Nanobody design against a Pleomorphochaeta NUDIX hydrolase

The target is a NUDIX hydrolase from Pleomorphochaeta sp.: MKDCKGAAILIYKRKNDEIEVLLGKRKYFPNIGFWGIPGGKMEDKDNNNFEQTAKRECFEETGIEINNNLILLDEIRDNKFIWNTYVAQVDENTTNIFKEEVLESAWFNVKSLPSPLVDLLEDQIIRAKSIILNK

The starting nanobody, numbered sequentially like the target: QVQLVESGGGLVQAGGSLRLSCAASGFSISSYAGAWYRQAPGKEREWVAAINASSGSARYADSVKGRFTISRDNAKNTVYLQMNSLKPEDTAVYYCNVVRSVGTMIIDQYWGQGTQVTVSA

Structure prediction before any mutation:
């Protein structure tokens, strides 16, 4: 019944009041050619832990190991699925790593996002920026 | 009964055009992204085109850019592929695929049985 569990993670770095987020141009259907964030389906090795799913997908897709606390940005669910989106800060010197699941990836200032973005992501980034700046 | 049925294939000469239709019944495609794949004899199935569920934005394989156009009509519960300037290399069975997803996670998907397109020199 709840076989579709997954998580995504918006990775940011902050230099003073400038916020950059890591986006990847998706390689596979259904989001081919759209800029998105790391994420995917929960696997057994995640031990039913959405944060573990987010961190694992981040590492698999970007090579970045997240050791920081995650902030839950939102949860989207219905009777078939649960999808959690987290926000995590990385060191300002962190470099993106190209992985096979994306065509390209880059850091973007939140004031100058690329197009097109996957569904909901622009609103998620706006809300994430508010959370980040209020810390 | 849930079904996804392709139609509009056939034999056409190089330089010609065909329009494929992918009609759904038993469910609504409005929350599904649509895609076309093709498989030529002796080759693996390859992605051709995709259209997003919400925005209707379309993406294409390099081999068909500028010649093929994917579209959707949610009121008719149908995804289309307009194929212009056809080449013999486009000869394949064309399959329709619709996917409902959140983020990168697939929730549901359906495949059609395929329609043959043959392009003669």
């Amino acid at each position: 019944m709840k076989d579709c569990k997954g998580a995504a993670i918006l990775i940011y770095k902050r230099k003073n009041d400038e916020i950059e987020v890591l986006l990847g141009k998706r390689k596979y259907f259904p989001n081919i050619g759209f800029w998105g964030i790391p994420g995917g389906k929960m696997e057994d090795k995640d031990n039913n832990n959405f944060e573990q799913t987010a961190k694992r997908e981040c590492f698999e897709e970007t090579g970045i190991e997240i050791n920081n606390n995650l902030i839950l940005l939102d949860e989207i669910r219905d009777n078939k699925f649960i999808w959690n989106t987290y926000v995590a800060q990385v060191d300002e010197n962190t470099t993106n790593i190209f992985k096979e699941e994306v065509l390209e990836s880059a850091w973007f200032n939140v004031k100058s996002l690329p197009s097109p973005l996957v569904d909901l992501l622009e609103d998620q980034i706006i809300r994430a920026k508010s959370i980040i700046l209020n810390k | 009964q849930v079904q996804l049925v392709e139609s509009g294939g056939g034999l056409v000469q190089a330089g010609g055009s065909l329009r494929l239709s992918c009609a759904a019944s038993g469910f609504s495609i409005s929350s599904y992204a649509g895609a076309w794949y093709r498989q030529a004899p002796g080759k693996e199935r390859e992605w051709v085109a995709a259209i997003n569920a919400s925005s209707g934005s379309a993406r294409y394989a390099d081999s068909v850019k500028g010649r093929f156009t994917i579209s959707r009509d949610n009121a008719k519960n149908t995804v289309y592929l307009q194929m212009n300037s056809l080449k013999p290399e486009d000869t394949a069975v064309y399959y329709c695929n619709v996917v409902r997803s959140v983020g990168t996670m697939i929730i549901d998907q359906y495949w059609g049985q395929g329609t043959q397109v043959t392009v003669s020199a």

Every structure and outcome here comes from a prediction model, and no binding was measured.

The variant A33N+T104V is a poorer predicted binder than the starting design, which remains the template. In CDR1, A33 rests against target F29, whereas asparagine only grazes nearby residues. In CDR3, valine lacks the hydroxyl that lets T104 hydrogen bond to the backbone of target G39. Nanobody A35 and A50 also lose F29, and either mutation could be responsible.

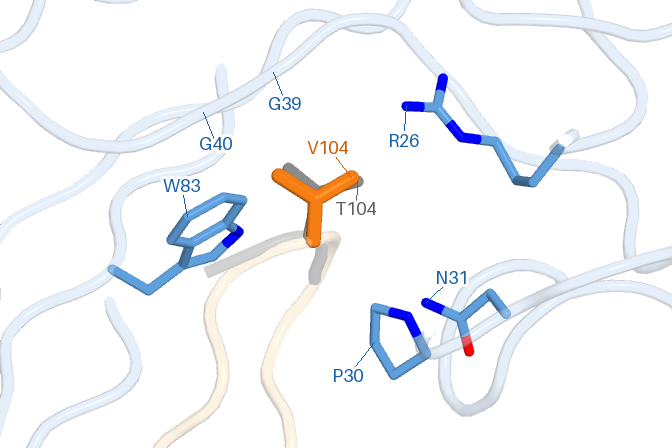
T104V near target R26, G39, G40 and W83, with the old side chain in gray, the new one in orange and target residues in blue. Throughout, dashed lines are the polar contacts of just the one model drawn; the text goes by what most predictions agree on, which may be fewer bonds.

G34P makes the nanobody far less likely to bind, by the model, and no reliable complex emerges. G34 hardly touches target F29, but its neighbors A33 and A35 both lie against that ring. Proline restricts the backbone and removes an amide hydrogen, so it may distort this stretch.

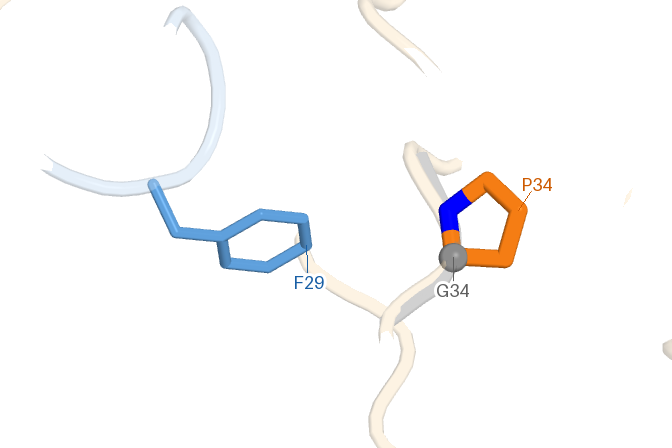
G34P laid onto the earlier design's pose, beside target F29.

A33S gives a better predicted binder and becomes the template. Serine is small enough to keep alanine's contact with target F29. In CDR2, R59 trades its packing against target F34 for a hydrogen bond to the backbone of target I32. The gain may come from this indirect adjustment, since the new hydroxyl shows no bond to the target.

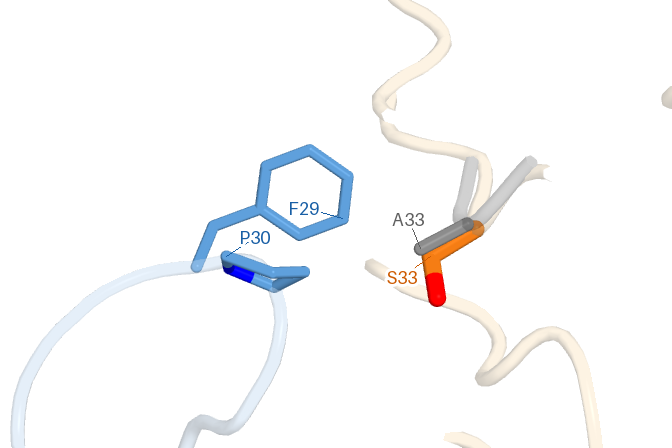
A33S beside target F29 and P30.

V99L+G103T+T104H is a much poorer predicted binder, with no dependable pose. In the template, V99 sits against target F29 and P30, the backbone of G103 bonds to target N31, and T104 bonds to the backbone of target G39 and G40. All three replacements are larger and might crowd CDR3, though their effects cannot be separated.

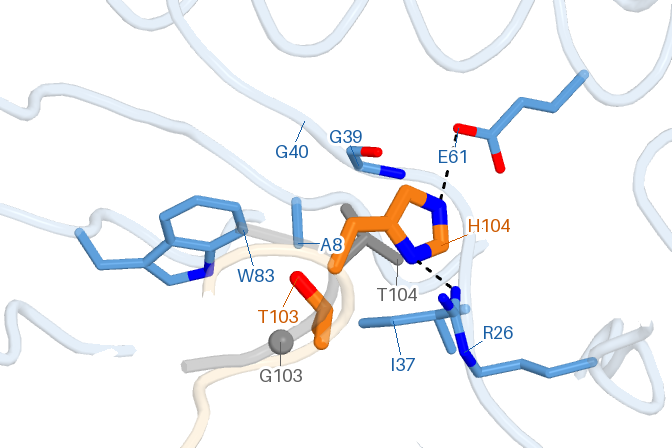
T104H and G103T among target residues including I37, G39, G40 and W83.

With S33T+G34D, the nanobody is far less likely to bind, by the model, which cannot place it with confidence. Threonine adds a branch where S33 meets target F29, and aspartate puts a charge where glycine had no side chain. Either could upset the fit around that ring.

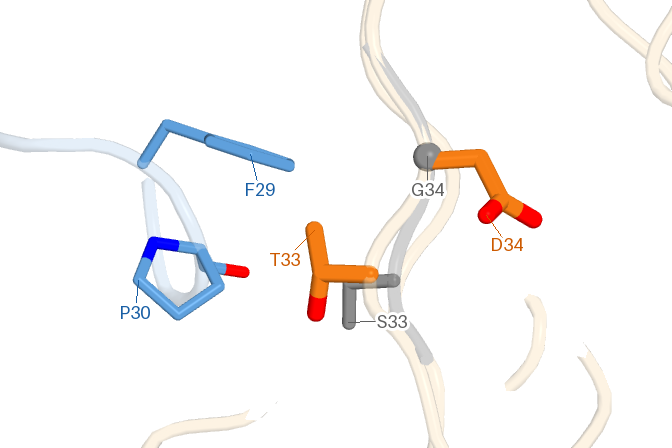
S33T and G34D laid onto the earlier design's pose, near target F29 and P30.

S54D+R59K+G103Y is about as likely to bind as the template, by the model, and is not carried forward. Y103 keeps the backbone bond to target N31, reaches target A8, I37, W83 and V118, and hydrogen bonds to target Q124. However, D54 replaces a hydrogen bond to target D119 with a pairing of like charges, K59 loses the bond to target I32, and T104 loses its bond to target G40. Gains and losses may cancel.

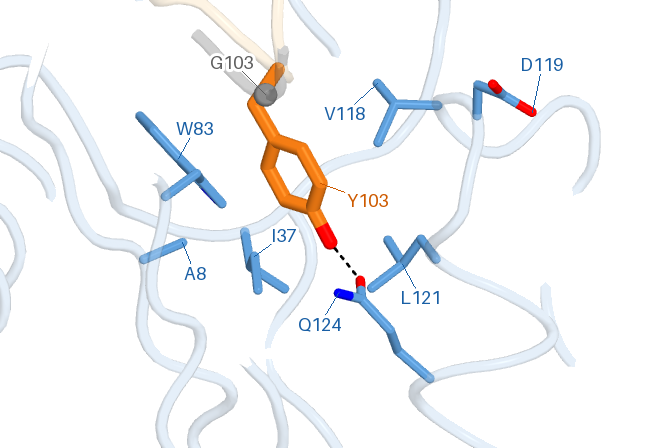
G103Y with target residues including A8, I37, W83, V118 and Q124.

S101M+M105I+I106W yields a far poorer predicted binder that has no trustworthy pose. S101 and I106 make only marginal contact in the template, while M105 spans target C4, K5, K41 and W83. Shorter, branched isoleucine may not fill that space, although the added bulk at the other two positions could also be the cause.

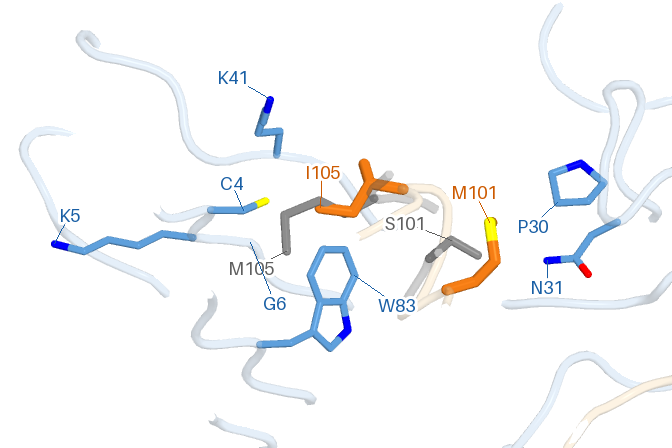
M105I and S101M near target C4, K5, P30, N31, K41 and W83.

I107H alone leaves the nanobody much less likely to bind, by the model. Isoleucine lies against target K80 and F81, and histidine gives up both for a hydrogen bond to target D78. Nanobody S33, A35 and A50 also come away from target F29. Nonpolar contact at 107 appears to matter more than the new bond, perhaps because it steadies the wider interface.

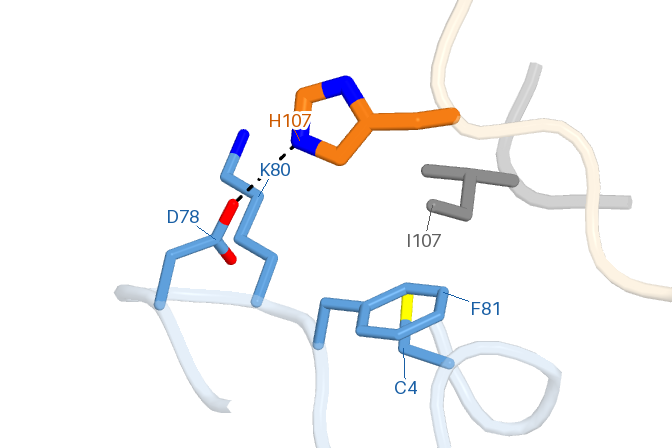
I107H with target C4, D78, K80 and F81.

T104N+I107V is a better predicted binder and takes over as the template. Where threonine bonded to the backbone of target G39 and G40, asparagine bonds to that of I37 and G39 and packs against G39 and W83. Its amide, both donor and acceptor, plausibly suits this exposed backbone. V107 loses target K80 but keeps F81, and nanobody N52 takes up a bond to target N31 as G103 loses one. Neither mutation can be credited alone.

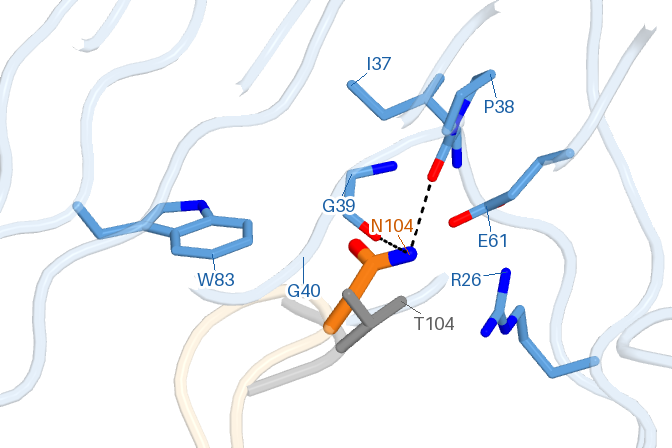
T104N among target residues including I37, G39, G40 and W83.

The model rates N52I+D108E less likely to bind than the template. In CDR2, isoleucine still touches target F34 but cannot make asparagine's hydrogen bond to target N31. E108 preserves the salt bridge that D108 made with target K80, so position 52 is the more likely source of the loss. N104 also slips off target W83.

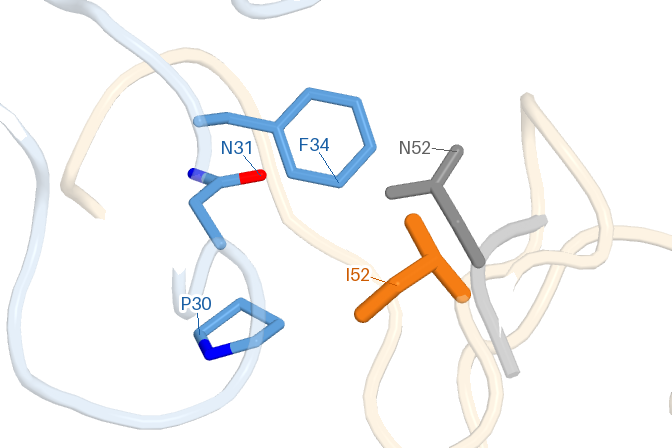
N52I beside target P30, N31 and F34.

G34A+N52I is a poorer predicted binder. Alanine, like glycine, only brushes target F29. I52 again keeps target F34 and loses the bond to N31, while nanobody S54 loses its bond to target D119. Suspicion falls on N52I, which this variant shares with the previous one.

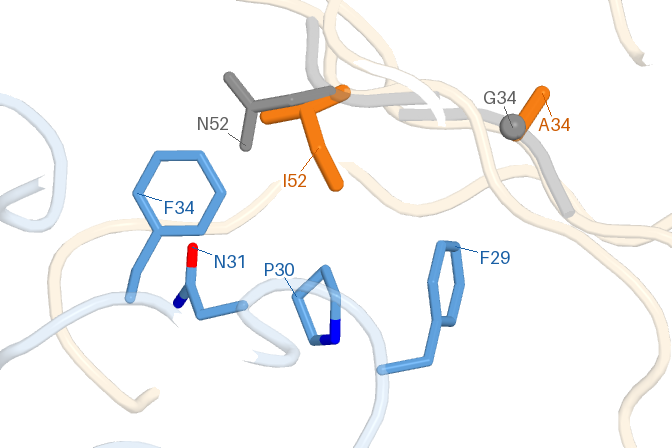
N52I and G34A near target F29, P30, N31 and F34.

G34A+S57V+D108E is more likely to bind, by the model, and is adopted as the template. S57 scarcely reached target F34, whereas valine sets a nonpolar surface against the ring. The longer E108 keeps the salt bridge to target K80 and now also packs against it, and nanobody R100 no longer sits close to that like charge. A34 still barely meets target F29. The added packing could explain the gain, but no single mutation is shown to cause it.

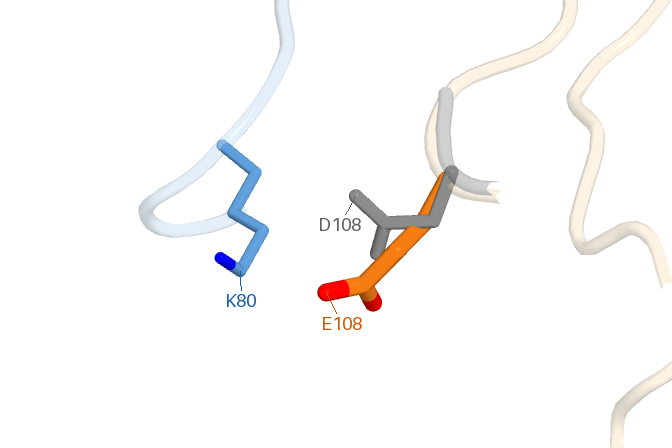
D108E beside target K80.

V99R+R100I+E108Y produces a much poorer predicted binder. R99 keeps target F29 and bonds to its backbone, but loses P30. I100 has no lasting contact where arginine paired with target D78, and Y108 touches target K80 without offering it a negative charge. Losing both salt bridges probably accounts for much of the drop.

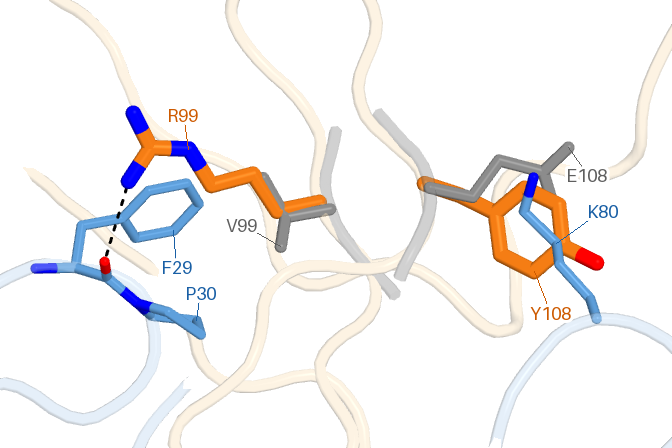
V99R and E108Y with target F29, P30 and K80.

By the model, A35M+S54T+V107A is far less likely to bind, and its placement on the target is unreliable. Methionine may be too large where A35 meets target F29, and alanine may be too short to replace V107 against target F81. S54 makes little contact with target D119 in this template. Which mutation matters most is unresolved.

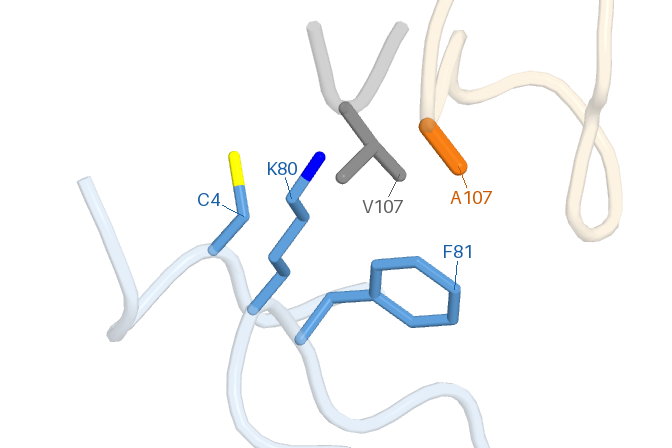
V107A near target C4, K80 and F81.

S33L+M105S is a far poorer predicted binder, and the nanobody shifts on the target. L33 still touches target F29, but nanobody A50 no longer does. Of methionine's contacts with target C4, K5, G6, K41 and W83, serine retains only W83. It bonds instead to the backbone of target G39 and G40, while N104 loses G39. These bonds seem a poor exchange for the packing, though the larger L33 may also drive the shift.

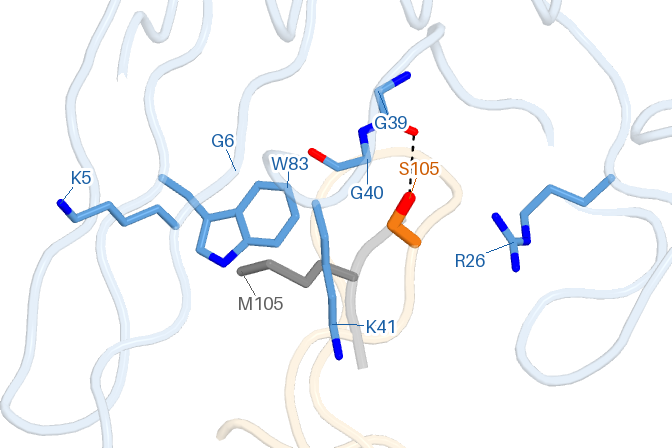
M105S among target residues including K5, G6, G39, G40, K41 and W83.

N52R+S55N+S101L lowers the modelled likelihood of binding. In this template N52 simply packs against target F34. Arginine keeps that contact and adds hydrogen bonds to target N31 and the P30 backbone, plus a salt bridge to D119. L101 gains packing on target P30, while N55 largely loses serine's contact with F34. The contacts, mostly gains, do not readily explain the outcome.

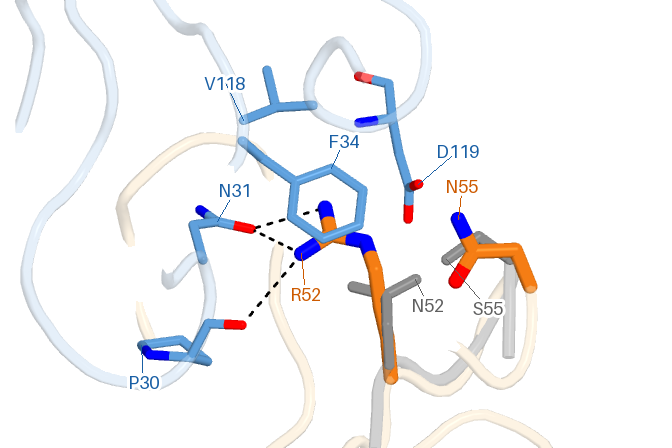
N52R and S55N near target P30, N31, F34, V118 and D119.

N52I on its own makes a much poorer predicted binder. Isoleucine touches target F34 as asparagine does, but V57 loses the ring, and G103 regaining its bond to target N31 does not compensate. The branched side chain may disturb how CDR2 fits around F34. This supports N52I as the liability in the two earlier variants containing it.

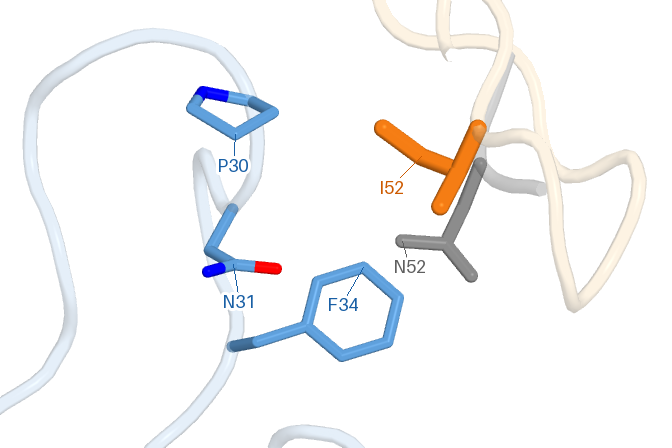
N52I with target P30, N31 and F34.

The best design carries A33S+G34A+S57V+T104N+I107V+D108E. It has a confidently modelled interface and is a far better predicted binder than the starting nanobody. Its sequence is: QVQLVESGGGLVQAGGSLRLSCAASGFSISSYSAAWYRQAPGKEREWVAAINASSGVARYADSVKGRFTISRDNAKNTVYLQMNSLKPEDTAVYYCNVVRSVGNMIVEQYWGQGTQVTVSA

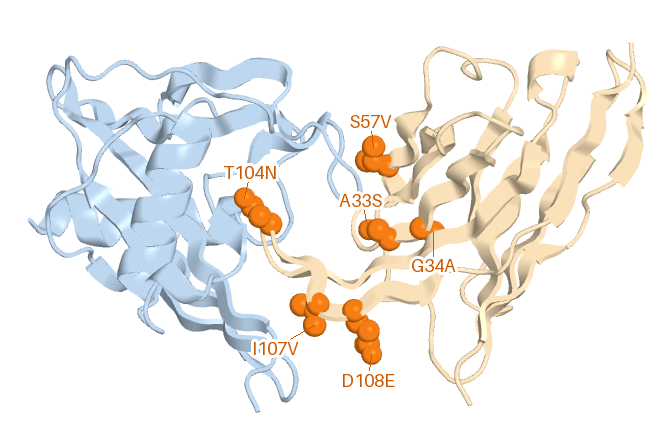
The whole final complex, with the target in pale blue, the nanobody in pale orange and side chains that differ from the start as orange spheres.

The predictions favor small or compact side chains around target F29, supplied by nanobody S33, A35, A50 and V99, with glycine or alanine at 34. Along target I32 to F34, they favor W47 and R59 against I32, and N52, S55 and V57 against the F34 ring. In CDR3, they favor a polar side chain such as N104 for the backbone of target I37 and G39, and the long, flexible M105 across target C4, K5, G6, K41 and W83. Nonpolar V102 and V107 cover target F81, while R100 and an acidic residue at 108 pair with target D78 and K80.

The clearest things to avoid are proline at 34, isoleucine at 52 and histidine at 107, each harmful alone in the model. Combined mutations also argue, less firmly, against adding bulk around target F29, shortening M105 or removing both salt bridges. Extra hydrogen bonds do not by themselves make a better predicted binder, especially when they come at the cost of existing packing.